# Mutating a minibinder against a DUF2384 domain-containing protein

Target, a DUF2384 domain-containing protein: MPTSSPAFPPREQLDAPDAGRVALKFFFNLMERWGCSAEQQRTLLGGVGNTTFYKYKHLPNIRLPNDTLERISYLMGIHKALSIIFSNSRERAYTWVSSPNTAAPFNGRTALDYMLAGRVVDIADVRRYLDGVRG

Starting binder: SEEELKKEAERLAAEILDTALSVLQFLAKNNGVKITPEQMKAVEEELSKYLSEAIEDAEKKGQLQELINFFKKYRDIVAIMLTAKGVAILKKLQ

All structures and effects on binding were computed predictions, not measurements.

## Threonine 19 to tyrosine, arginine 75 to phenylalanine, aspartate 76 to glutamine

In the starting binder, the first baseline, Thr19 touched target Lys80, Arg75 lay near target Arg127, and Asp76 formed a salt bridge with Arg127. Together, the mutations were predicted to disfavor binding. Tyr19 hydrogen-bonded to the target backbone at Met76 and Gly77, but Phe75 found no steady partner and Gln76 lost the bridge, one possible cause.

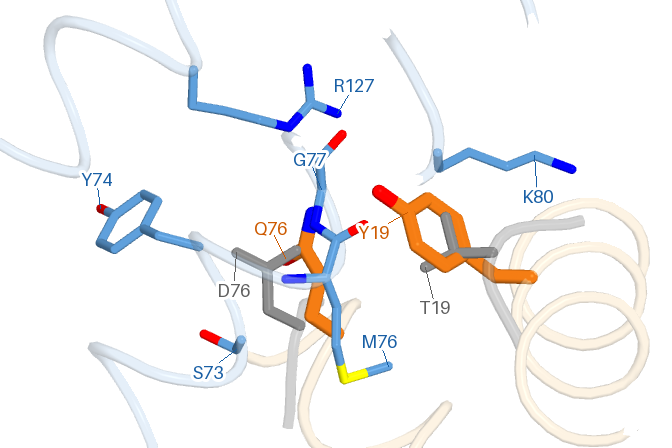
Aspartate 76 to glutamine and threonine 19 to tyrosine (old gray, new orange), with target Met76, Lys80 and Arg127 in blue. These views use one predicted model apiece and draw its polar contacts as dashes; the discussion ignores those that don't recur across predictions.

## Leucine 27 to glutamine

Binder Leu27 rested against target Lys25 and Phe26. With glutamine, predicted binding deteriorated versus the baseline. Gln27 added hydrogen bonds to the target's backbone and Asn29, while binder Asn31 lost its bond to Asn29. The new bonds probably did not repay the cost of desolvating an amide.

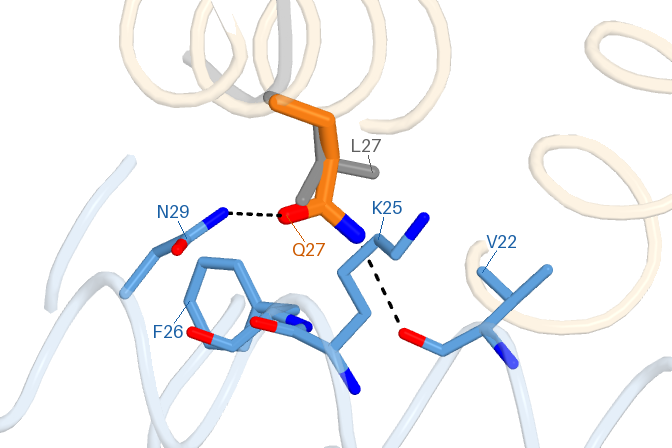
Leucine 27 to glutamine, with target Val22, Lys25, Phe26 and Asn29.

## Lysine 29 to glutamine, tyrosine 50 to phenylalanine, glutamine 63 to isoleucine

Binder Lys29 sat near target Arg90, Tyr50 touched target Phe8, and Gln63 had no steady contact. The computed verdict was neutral, so the baseline stood. Gln29 removed a like-charge pairing and Phe50 also reached target Pro9, apparently to little net effect.

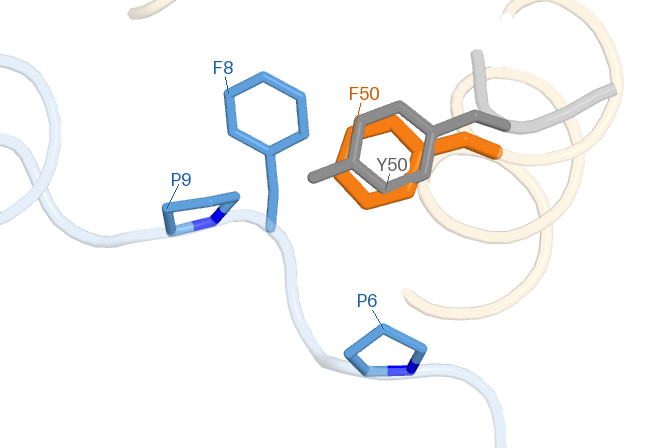
Tyrosine 50 to phenylalanine, with target Pro6, Phe8 and Pro9.

## Tyrosine 74 to leucine

Binder Tyr74 leaned on target Arg11. Against the baseline, leucine was predicted to leave binding unchanged. Leu74 made no lasting target contact, suggesting that the ring was dispensable.

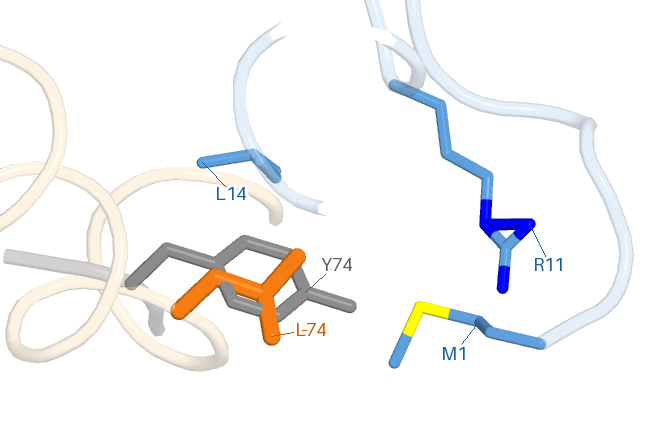
Tyrosine 74 to leucine, with target Arg11 and Leu14.

## Phenylalanine 26 to aspartate

Phe26, on the binder's first helix, nestled among target Phe26, Asn29, Leu30, Arg33, His79 and Tyr94. Applied to the baseline, aspartate was predicted to disfavor binding. Asp26 traded those contacts for a salt bridge to target Arg90, probably poor compensation for vacating a partly aromatic pocket.

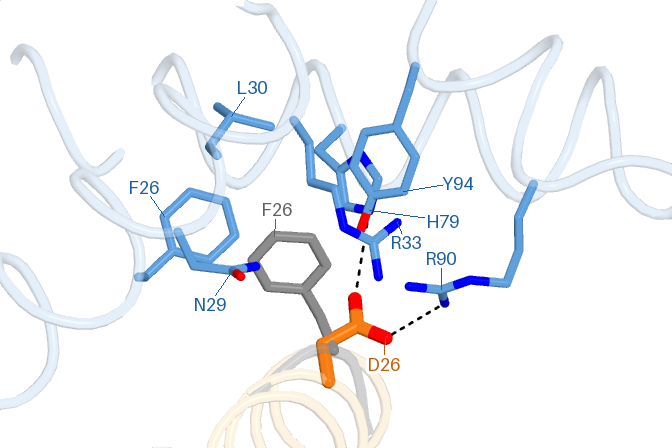
Phenylalanine 26 to aspartate, with target Phe26, His79, Arg90 and Tyr94.

## Isoleucine 77 to valine

Ile77, on the binder's third helix, touched target Leu14. With valine, modelled binding held steady. Val77 still reached Leu14, so the extra methyl group seemed unimportant.

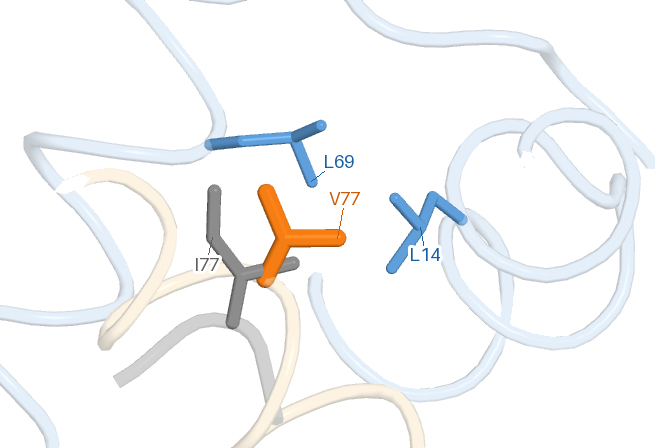
Isoleucine 77 to valine, with target Leu14 and Leu69.

## Tyrosine 50 to phenylalanine

Binder Tyr50, lying against Phe8 in a target loop, was now mutated alone. The predicted effect was neutral. Phe50 preserved the aromatic contact, which apparently needed no hydroxyl.

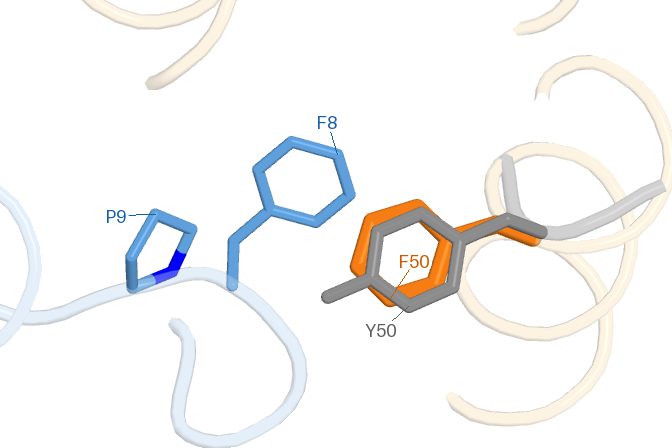
Tyrosine 50 to phenylalanine, with target Phe8 and Pro9.

## Isoleucine 77 to arginine

Binder Ile77 made a hydrophobic contact with target Leu14. Arginine was predicted to make a better binder, and this mutant became the baseline. Arg77 formed a salt bridge with target Asp15, hydrogen-bonded to Asn66 and lay along Leu69 and Ser73. Its length and charge probably let it engage polar partners unavailable to isoleucine or valine.

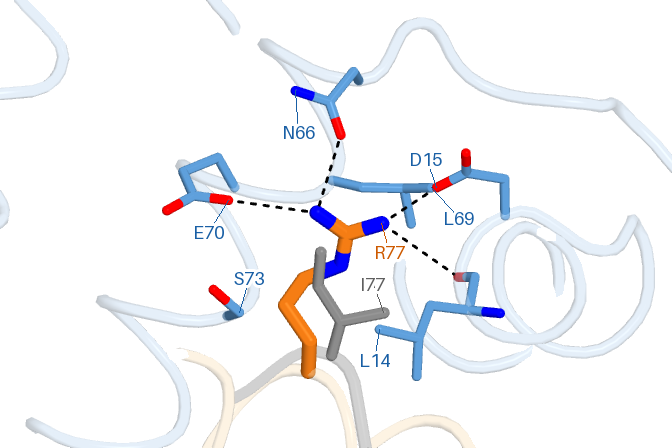
Isoleucine 77 to arginine, with target Asp15, Asn66, Leu69 and Ser73.

## Threonine 19 to glutamate

Binder Thr19 touched target Lys80. Applied to the new baseline, glutamate was binding-neutral in the prediction. Glu19 kept the contact but formed no salt bridge, perhaps explaining why the complementary charge added nothing.

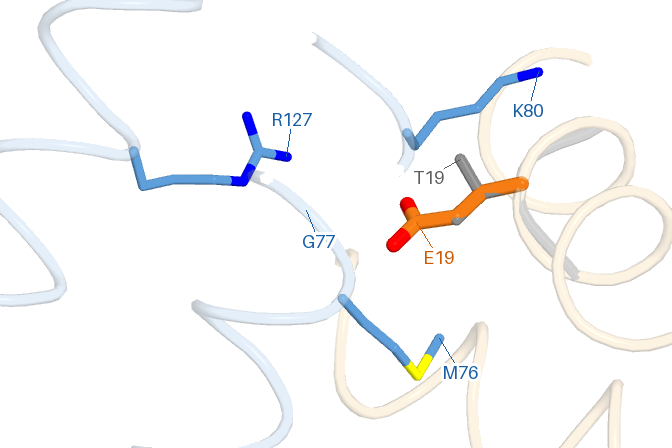
Threonine 19 to glutamate, with target Met76, Gly77 and Lys80.

## Phenylalanine 70 to isoleucine, tyrosine 74 to phenylalanine, aspartate 76 to proline

Binder Phe70 touched target Phe8 and Leu14, Tyr74 hydrogen-bonded to target Arg11, and Asp76 paired with target Arg127. Predicted binding held steady, and the baseline was kept. Ile70 met target Pro9, Phe74 lost steady contact, and Pro76 sat against target Glu70 and Ser73. The lost salt bridge was therefore either dispensable or offset by other changes.

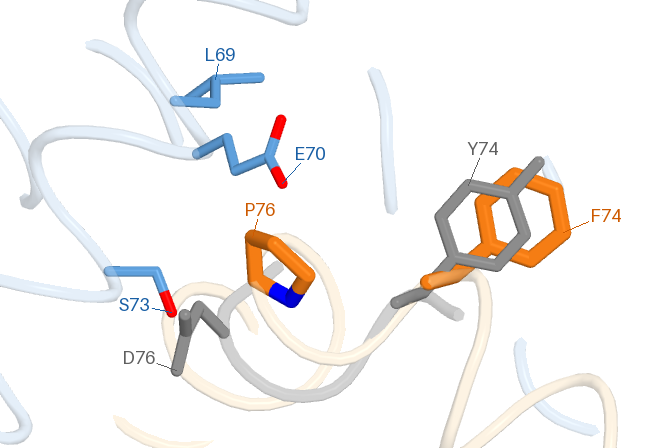
Aspartate 76 to proline and tyrosine 74 to phenylalanine, with the old binder overlaid on the new pose beside target Leu69, Glu70 and Ser73.

## Serine 22 to asparagine

Binder Ser22 abutted target Lys80. The computed verdict was neutral. Asn22 added hydrogen bonds to target His79 and Ser83, but these may merely have replaced bonds to water.

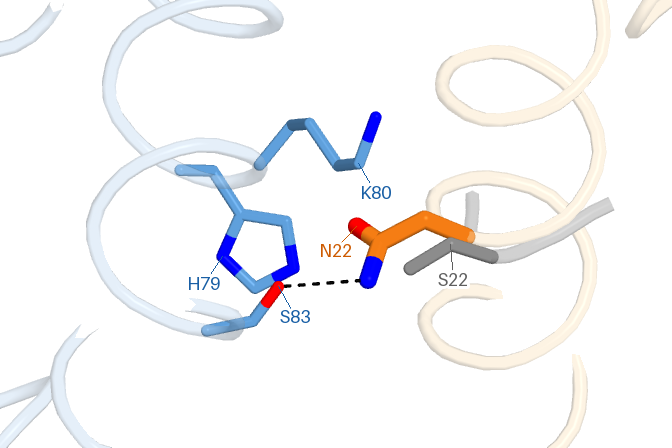
Serine 22 to asparagine, with target His79, Lys80 and Ser83.

## Leucine 27 to isoleucine, isoleucine 80 to valine, methionine 81 to asparagine

Binder Leu27 touched target Lys25 and Phe26; Ile80 met target Ala19, Ala23, Ser73 and Met76; and Met81 covered target Phe8, Pro9, Gln13 and Leu14. The mutant was predicted to bind better than the baseline, and all three mutations were carried forward.

Ile27 kept leucine's partners, Val80 retained Ser73 and Met76, and Asn81 hydrogen-bonded to the backbone of target Gln13 while touching Leu14 and Ala16. Binder Val87 also reached target Val22. The smaller side chains may have seated the third helix better, though no mutation could be credited alone.

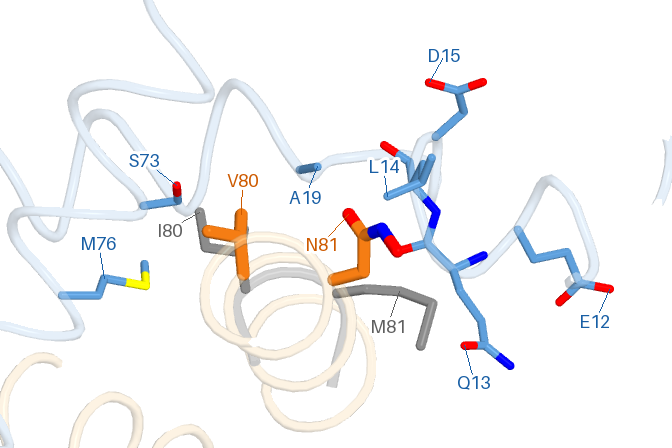
Isoleucine 80 to valine and methionine 81 to asparagine, with target Gln13, Leu14, Ser73 and Met76.

## Phenylalanine 26 to valine, arginine 75 to methionine, asparagine 81 to aspartate

Binder Phe26 filled its pocket, Arg75 paired with target Asp131, and Asn81 bonded to the target backbone. These mutations were predicted to disfavor binding strongly. Val26 only grazed the pocket, Met75 lost the salt bridge, and Asp81 lost the backbone bond. Emptying the pocket probably contributed, as with Asp26, but the effects could not be separated.

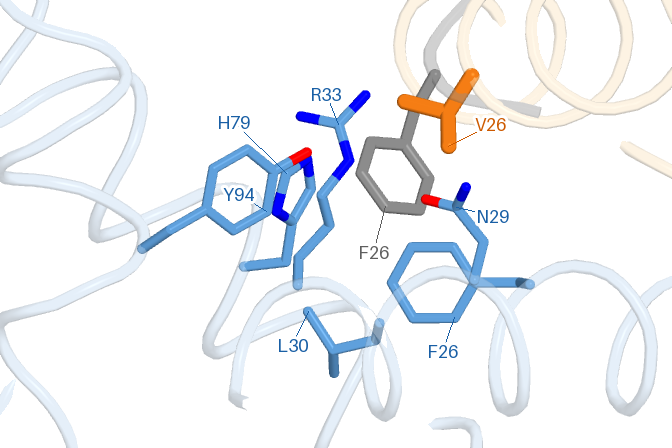
Phenylalanine 26 to valine, with target Phe26, Asn29, His79 and Tyr94.

## Phenylalanine 70 to valine

Binder Phe70 now lay against target Pro9 and Leu14. With valine, modelled binding stayed level with the baseline. Val70 merely brushed target Pro6 and Phe8, again suggesting that this position needed no ring.

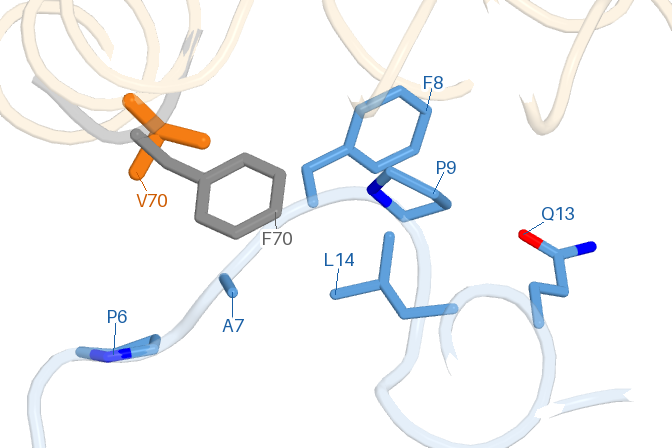
Phenylalanine 70 to valine, with target Pro6, Phe8, Pro9 and Leu14.

## Phenylalanine 70 to tyrosine, aspartate 76 to alanine, asparagine 81 to aspartate

Binder Phe70 touched target Pro9 and Leu14, Asp76 paired with target Arg127, and Asn81 bonded to target Gln13. The computed verdict was a loss. Tyr70 shifted to target Phe8, Ala76 gave up the bridge, and Asp81 retained only target Leu14. Binder Asp18 and Arg75 also lost salt bridges, so the polar losses may have added up.

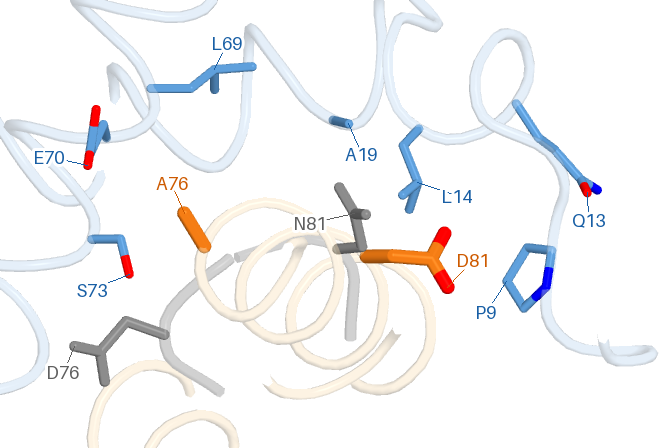
Asparagine 81 to aspartate and aspartate 76 to alanine, with target Gln13, Leu14, Glu70 and Ser73.

## Valine 78 to serine, asparagine 81 to valine, valine 87 to phenylalanine

Binder Val78 grazed target Gln13, Asn81 bonded to that residue's backbone, and Val87 touched target Val22. The mutations were predicted to leave binding unchanged, and the baseline stood. Ser78 and Phe87 made only glancing contacts, while Val81 touched target Leu14 without the backbone bond. A new salt bridge from binder Arg77 to target Glu70 may have compensated.

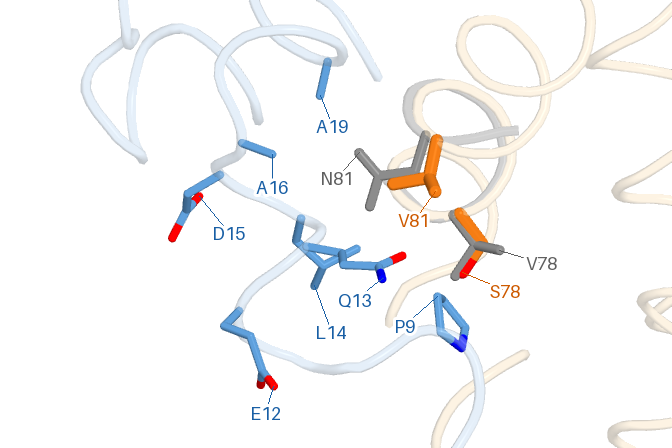
Asparagine 81 to valine and valine 78 to serine, with target Gln13, Leu14 and Ala16.

## The final design

The best design carried isoleucine 77 to arginine, leucine 27 to isoleucine, isoleucine 80 to valine and methionine 81 to asparagine. It was predicted to bind far better than the start, through a confidently modelled interface.

Final binder: SEEELKKEAERLAAEILDTALSVLQFIAKNNGVKITPEQMKAVEEELSKYLSEAIEDAEKKGQLQELINFFKKYRDRVAVNLTAKGVAILKKLQ

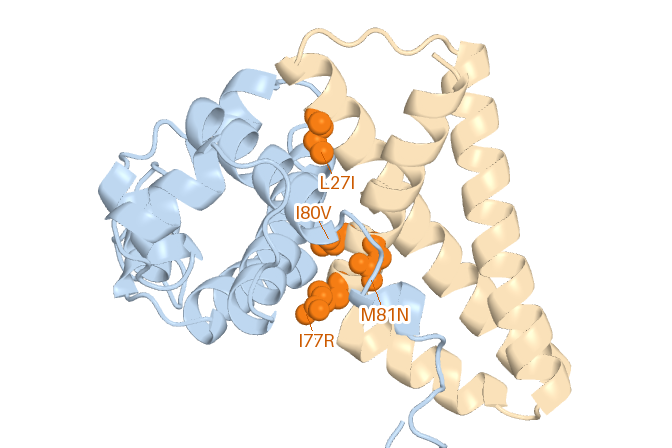
The final complex, with the target pale blue, the binder pale orange and the mutated side chains as orange spheres.

## What this target wants from a binder

On the binder's first helix, the predictions favored a large aromatic side chain at 26, filling the pocket around target Phe26, His79 and Tyr94, and an aliphatic one at 27. On the third helix, they favored arginine at 77, reaching toward target Asn66, and the combination of Val80 and Asn81 with Ile27. Binder positions 70 and 74 tolerated smaller side chains, and 50 needed no hydroxyl.

The predictions argued against a small or charged residue at binder position 26 and against glutamine at 27. Aspartate at 81 and removal of Asp76 deserved caution, although both were tested only in combination and one mutant lacking Asp76 held level. Extra hydrogen bonds or salt bridges did not by themselves ensure better predicted binding, particularly when they replaced a well-seated hydrophobic side chain.